Side-chain replacements in a minibinder against a Sphingomonas GAF domain-containing protein

The target is a GAF domain-containing protein from Sphingomonas: MARSLLHFLRPAPADPLKPLREDLALGRSVASVVEALRTHARTLTAADGITLIERRGDEVHYLTEDAISPLWTGQSFPLRMCVSGMAMVARAPIVIPDVSEDKRVPLNLYLATFIRSMVMVPIGHGEPLIAMGVYWREPAPIAAATISTLTRVAELAADALDRIGDPPPSRQAA

The starting binder is: GTRRLIARTRREFRRALDTEDFKNDEEEFRAFQKIIRRLTVGATREEMKAVQRVYEEYEKIWFERKARR

Modelled complex:
Amino acid sequence: MARSLLHFLRPAPADPLKPLREDLALGRSVASVVEALRTHARTLTAADGITLIERRGDEVHYLTEDAISPLWTGQSFPLRMCVSGMAMVARAPIVIPDVSEDKRVPLNLYLATFIRSMVMVPIGHGEPLIAMGVYWREPAPIAAATISTLTRVAELAADALDRIGDPPPSRQAA
Amino acid sequence: GTRRLIARTRREFRRALDTEDFKNDEEEFRAFQKIIRRLTVGATREEMKAVQRVYEEYEKIWFERKARR
């Protein structure tokens, strides 16, 4: 019993979400929220890659990525074709432990990638217009702790989008 | 069938590597993505998995090249 009590006195773990929260607090645009997610989310989940995706009408557009090899940045696909669209419509994460076995995956688009497991996370309260794809190179169950972290990341980002309101659209000038 | 699709996929990958002068990794990825999309039109899920295994051979080589830089 005494040694169990000493476990309760251990220092609290560092807050791994603090750098993300700080960047989100400084942000003044949708683009700043997207960049904060691109900067921090991969490390928080030990993912092999992430993508940030925007709904544009009946399409999704891949805005940016942080990944071990190229994915789909700069490309657009029909909303109904994509796991990102499914997640945004469902307003819930979609968890896929094996992309080759899940009929929701447009497998032909994934064949030329490292991706074998993933979570697609919708971002935004109400009707989400952003999604974050989180990808691993091995098929595996996705740990509950990982889903919990992603849920908190998505809520922080959605809160930041609310604080920004309807930021002036600066079409991602390239 | 599946065996023919695998052989064709390997041939198309080899041809692209031998004949294309890719400016960057993104162009290389998109070229292979385009090849795979064309080859898998109407493919069954099992056929697509077979193509995926061929891509894994290429992917291993790609990562080895990148690591040497």

All structures and binding effects described here are predicted by computation rather than measured in a laboratory.

The first mutant carries R30S in helix 2, where the binder's arginine grazes target T73 and Q75. With R30S included, the binder is predicted to track the starting design closely, and that design remains the reference for comparison. Serine makes no lasting contact, so the arginine's light touch probably contributes little here.

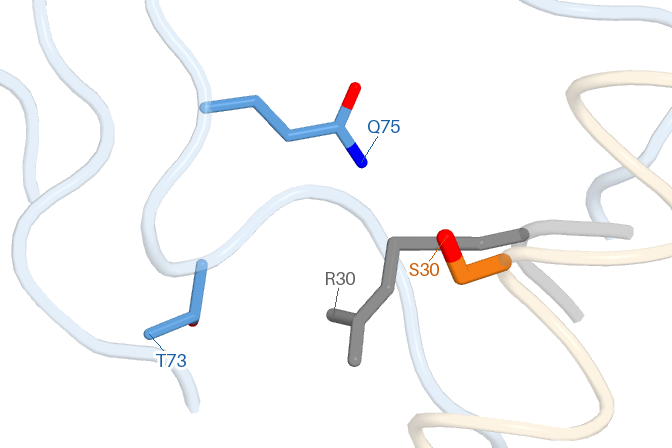
R30S beside target T73 and Q75, with the old side chain gray, the new one orange and target residues blue. In every panel, a dashed line is a polar contact in that particular model; the discussion ignores those that don't recur across predictions.

In Q33L/R45E/E59T, the outgoing Q33 hydrogen-bonds to target Q75, R45 to the backbone of target S100 and D102, and E59 to that of target F114. This mutant is predicted to fall far short of the reference and cannot be placed reliably on the target. Glutamate cannot donate arginine's hydrogen bonds and may be repelled by target E101 and D102, although any of the replacements could be responsible.

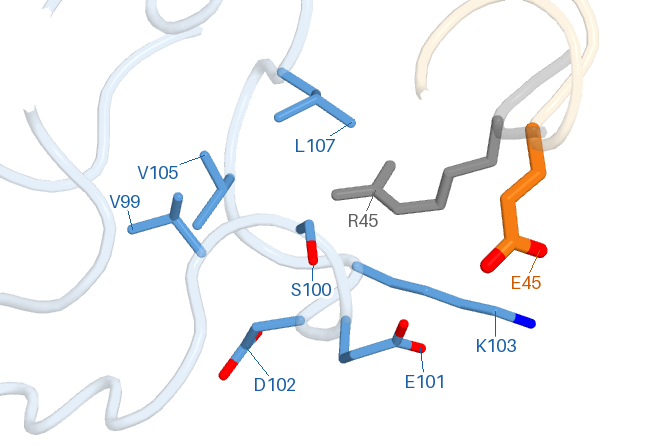
R45E, laid onto the reference pose, near target S100, E101, D102 and L107.

T40V/V41E/Q52R alters binder T40, which brushes target N108 and L111, loop residue V41, which makes no contact, and Q52 in helix 3, which lies against target L111 and R116. Introducing these replacements raises the predicted affinity, and the mutant becomes the reference. V40 rests on target L111, while E41 stays clear. R52 adds hydrogen bonds to the backbone of target Y110 and I115, despite the like charge of target R116. Better nonpolar packing and the new bonds may both help.

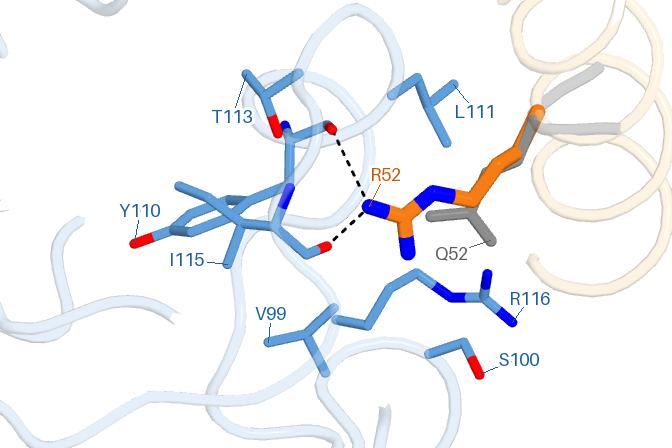
Q52R among target Y110, L111, I115 and R116.

R52W exchanges that backbone-bonding arginine for tryptophan. The replacement appears to impair predicted binding severely. The ring touches target V99, S100, L107, L111 and R116, but the backbone bonds vanish. Added nonpolar contact seemingly cannot substitute for a flexible, charged hydrogen-bond donor.

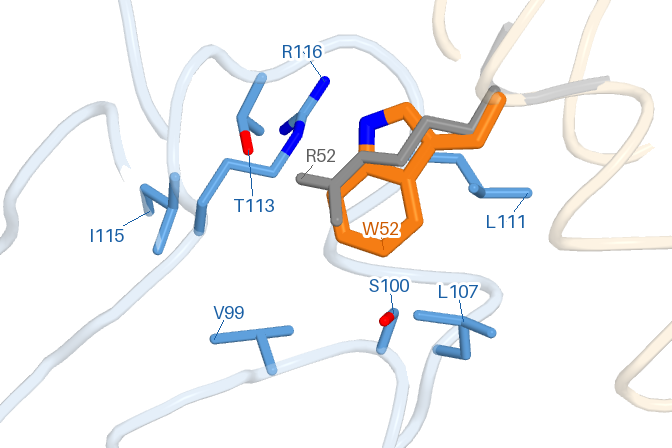
R52W among target V99, S100, L107, L111 and R116.

R52T puts a short, branched side chain in place of the same arginine. As far as predicted binding goes, it is highly detrimental, and no dependable bound arrangement emerges. Threonine is probably too short to reach the target backbone.

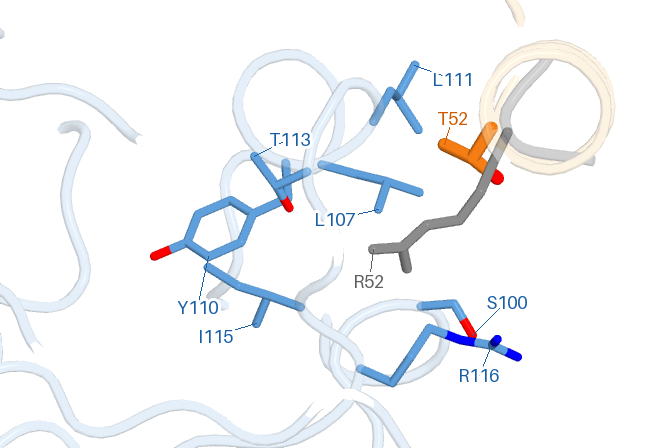
R52T, laid onto the reference pose, near target Y110, L111, I115 and R116.

R30V/K49R/E56L replaces R30, which in this reference hydrogen-bonds to the backbone of target T73, along with K49 and E56, which form salt bridges with target E101 and R116 respectively. With these replacements, the binder is expected to underperform the reference by a wide margin. Its placement becomes uncertain. Losing the charge at position 56 is a plausible cause, but the effects cannot be separated.

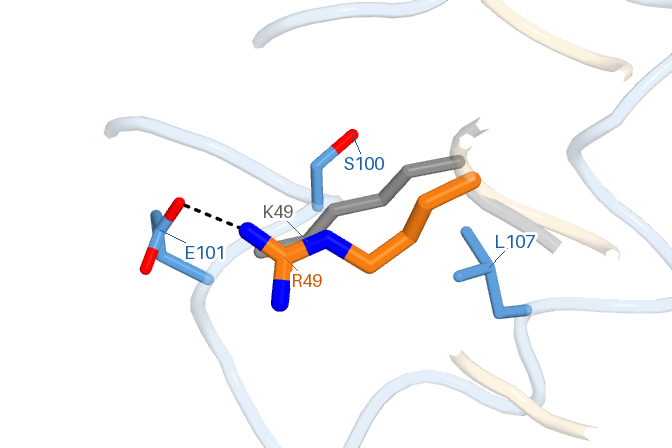
K49R near target S100, E101 and L107.

R52K substitutes lysine for the arginine that bonds to the backbone of target Y110 and I115. The binder carrying it matches the reference in predicted binding and is not carried forward. Lysine still lies against target L111 and bonds instead to the backbone of L111 and T113. A long side chain with a positive, hydrogen-donating tip seems to suffice.

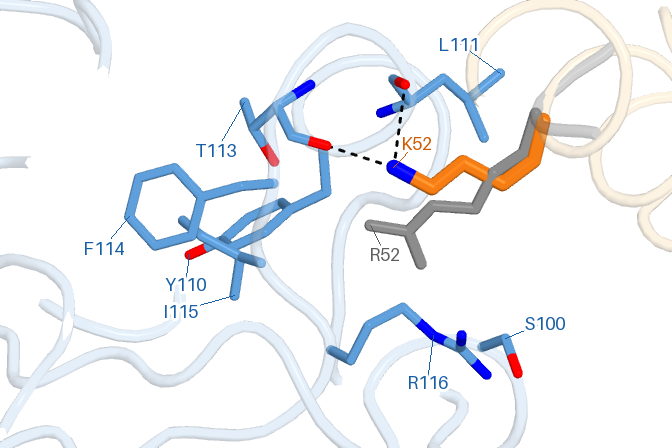
R52K beside target L111, T113, I115 and R116.

E26D shortens a helix 2 glutamate that only skims target P70 and T73. Introducing it lowers the predicted affinity. Aspartate still skims P70, while binder R30 loses contact with target Q75 and binder R52 its bond to target I115. The slight local change does not readily explain these losses.

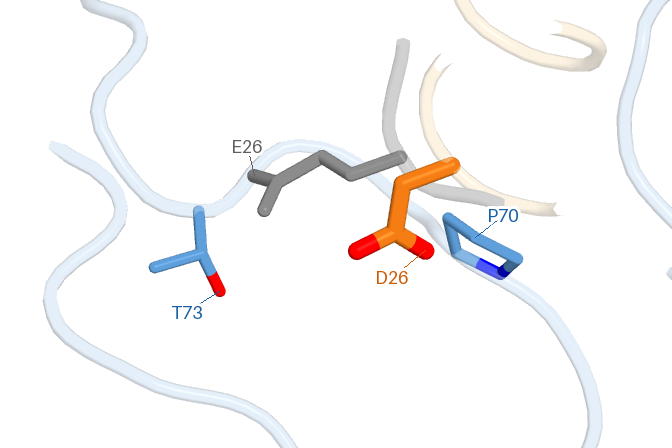
E26D near target P70 and T73.

R52S trades the arginine lying along target L111 and R116 for serine. It appears to weaken predicted binding greatly. The binder adopts a different pose, with serine touching only target L111. Like threonine, it presumably lacks the necessary reach and charge.

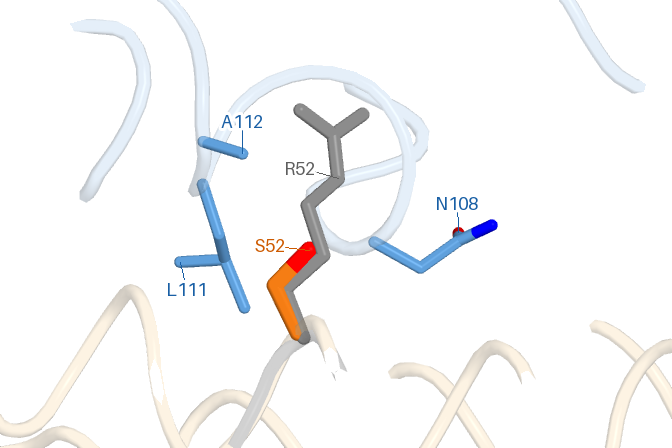
R52S near target N108, L111 and A112, with the old binder laid onto the new pose.

In R30T/V40W/F63W, the outgoing residues contact target T73 and Q75 (R30), L111 (V40) and I68 (F63, in helix 3). For predicted binding, the combination is strongly detrimental. T30 and W40 make no stable contact, W63 stays against target I68, and binder E59 loses target F114. The bulky tryptophans may fit poorly, though neither is tested alone.

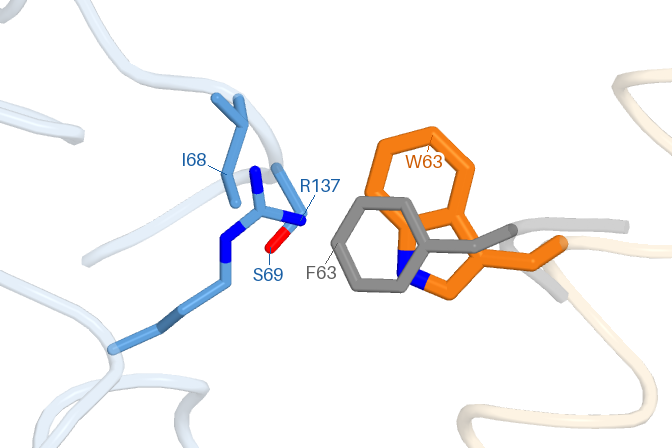
F63W beside target I68, S69 and R137.

R37F replaces a helix 2 arginine that hydrogen-bonds to target Q75 and leans on target L109. With R37F included, the binder is predicted to outbind the reference, and it takes over that role. Phenylalanine gives up the bond but keeps L109, and binder F29 gains contact with target W72 and A112. An aromatic ring probably suits this leucine surface better than a charged group does.

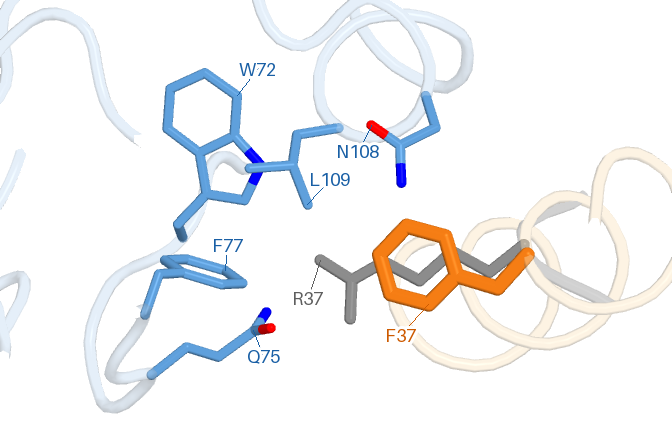
R37F among target W72, Q75, F77 and L109.

I6V/F29A/R30K changes I6, away from the interface in helix 1, F29, which spans target P70, L71, W72, A112 and T113, and R30, bonded to the backbone of target T73. This mutant underperforms the reference in predicted binding. A29 reaches only target P70, and K30 merely grazes T73 and Q75. Removing the ring is the likeliest cause, since it uncovers a broad, largely nonpolar patch.

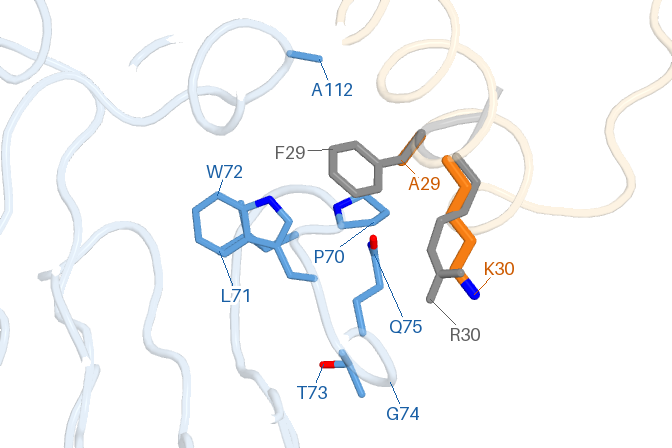
F29A and R30K near target P70, L71, W72, T73, Q75 and A112.

E26D is now tried in the reference containing F37, where the glutamate just brushes target P70. Introducing it leaves the predicted affinity about the same, and the reference stands. Aspartate lies near the like charge of target E65 without evident cost. The earlier penalty may depend on the surrounding design.

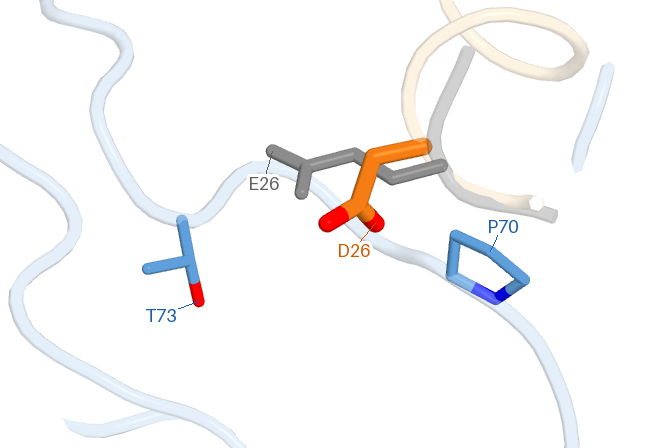
E26D near target P70 and T73.

E20Q/E26D/I61D combines that replacement with changes at binder E20, in a loop, and I61, in helix 3, neither of which touches the target. The combination appears to impair predicted binding. D26 settles against target P70, while binder F29 loses target L71 and W72. Aspartate is a poor helix former, so I61D may disturb the binder itself, although this is not isolated.

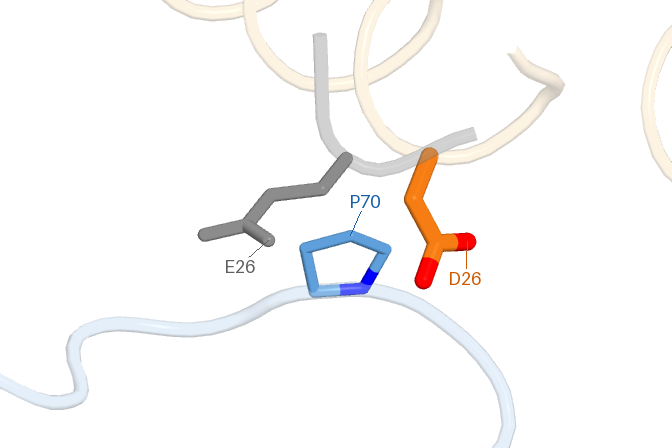
E26D near target P70, with the old binder laid onto the new pose.

F32Y/R52L/F63Y alters F32, which makes no contact, R52, which in this reference lies against target L111 and R116 without its earlier backbone bonds, and F63, which contacts target I68, S69, F114 and R137. As far as predicted binding goes, the set is very detrimental. L52 keeps both neighbors, Y63 hydrogen-bonds to target S69 but loses F114 and R137, and binder F29 loses target L71 and W72. The result agrees with a preference for positive charge at position 52, but either tyrosine may share the blame.

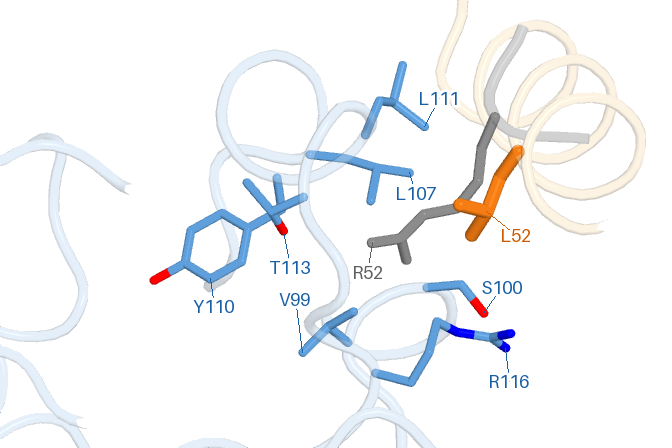
R52L near target Y110, L111, T113 and R116.

D18R reverses the charge of a helix 1 residue that does not reach the target. With D18R, the binder is expected to stay level with the reference, which is retained. Arginine also makes no contact, probably explaining the indifference.

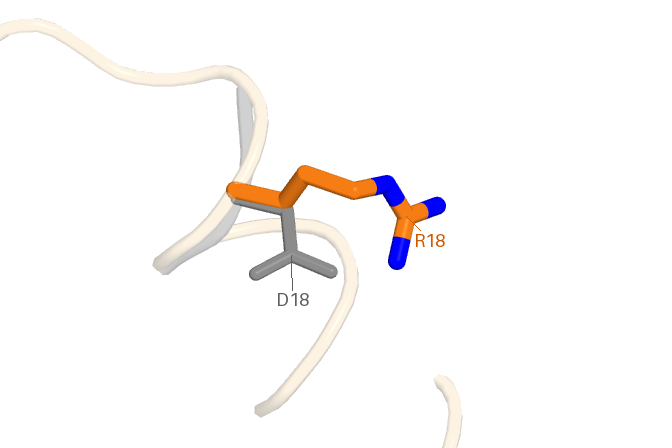
D18R, with no target residue close enough to be drawn.

R3E/E26D/R30K changes binder R3, remote from the target, E26, at the edge of target P70, and R30, which contacts target T73 and Q75. This mutant matches the reference in predicted binding and is not adopted. D26 skims target P70 and L71, and K30 grazes Q75 without bonding to T73. That bond seems dispensable, which strengthens the case against F29A in the earlier mutant.

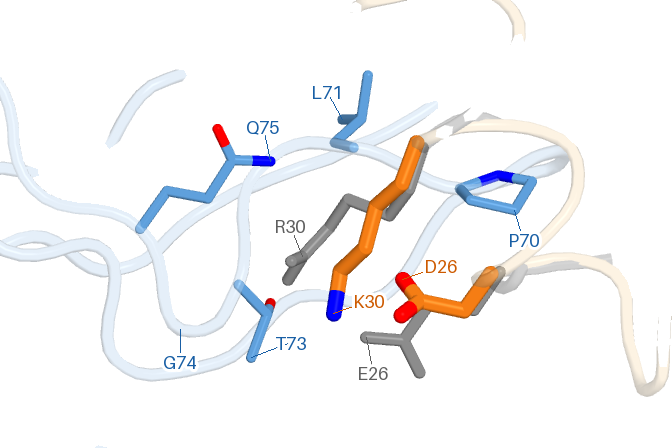
R30K and E26D near target P70, L71, T73 and Q75.

F63Y alone adds a hydroxyl to the ring lying among target I68, S69, F114 and R137. Introducing it lowers the predicted affinity. Tyrosine keeps only a light touch on I68 and S69. The hydroxyl may keep the ring from seating as phenylalanine does.

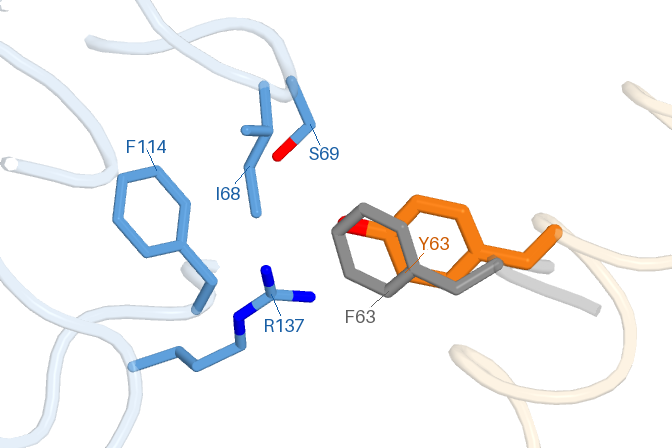
F63Y near target I68, S69, F114 and R137.

The best design overall carries R37F/T40V/V41E/Q52R. It is predicted to bind far better than the starting design, with a confidently modelled interface. Its sequence is: GTRRLIARTRREFRRALDTEDFKNDEEEFRAFQKIIFRLVEGATREEMKAVRRVYEEYEKIWFERKARR

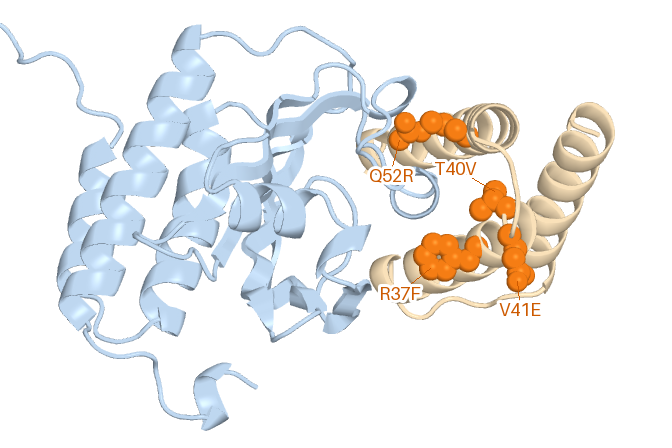
The final complex, with the target pale blue, the binder pale orange and side chains that differ from the start as orange spheres.

The predictions favor a binder whose second and third helices cover the target's nonpolar patches. Phenylalanine suits binder position 29 over target P70 to W72, position 37 against target L109, and position 63 beside target I68 and F114. Binder I36, V40 and M48 surround target L111, and Y55 and W62 meet target A112 and S69, although their individual contributions are untested. The clearest preference is at binder position 52, for a long, positive side chain, arginine or lysine.

The favored design also retains polar contacts from binder Q33 to target Q75, R45 to the backbone around target S100, K49 to target E101, E56 to target R116, and E59 to target F114 and R116. These positions were changed only in groups, so their separate importance is uncertain. Binder positions 3, 18 and 30 appear tolerant, and position 26 depends on context. The predictions argue against tryptophan, threonine or serine at position 52 and tyrosine at 63, and less directly against leucine at 52, alanine at 29 and tryptophan at 40 or 63.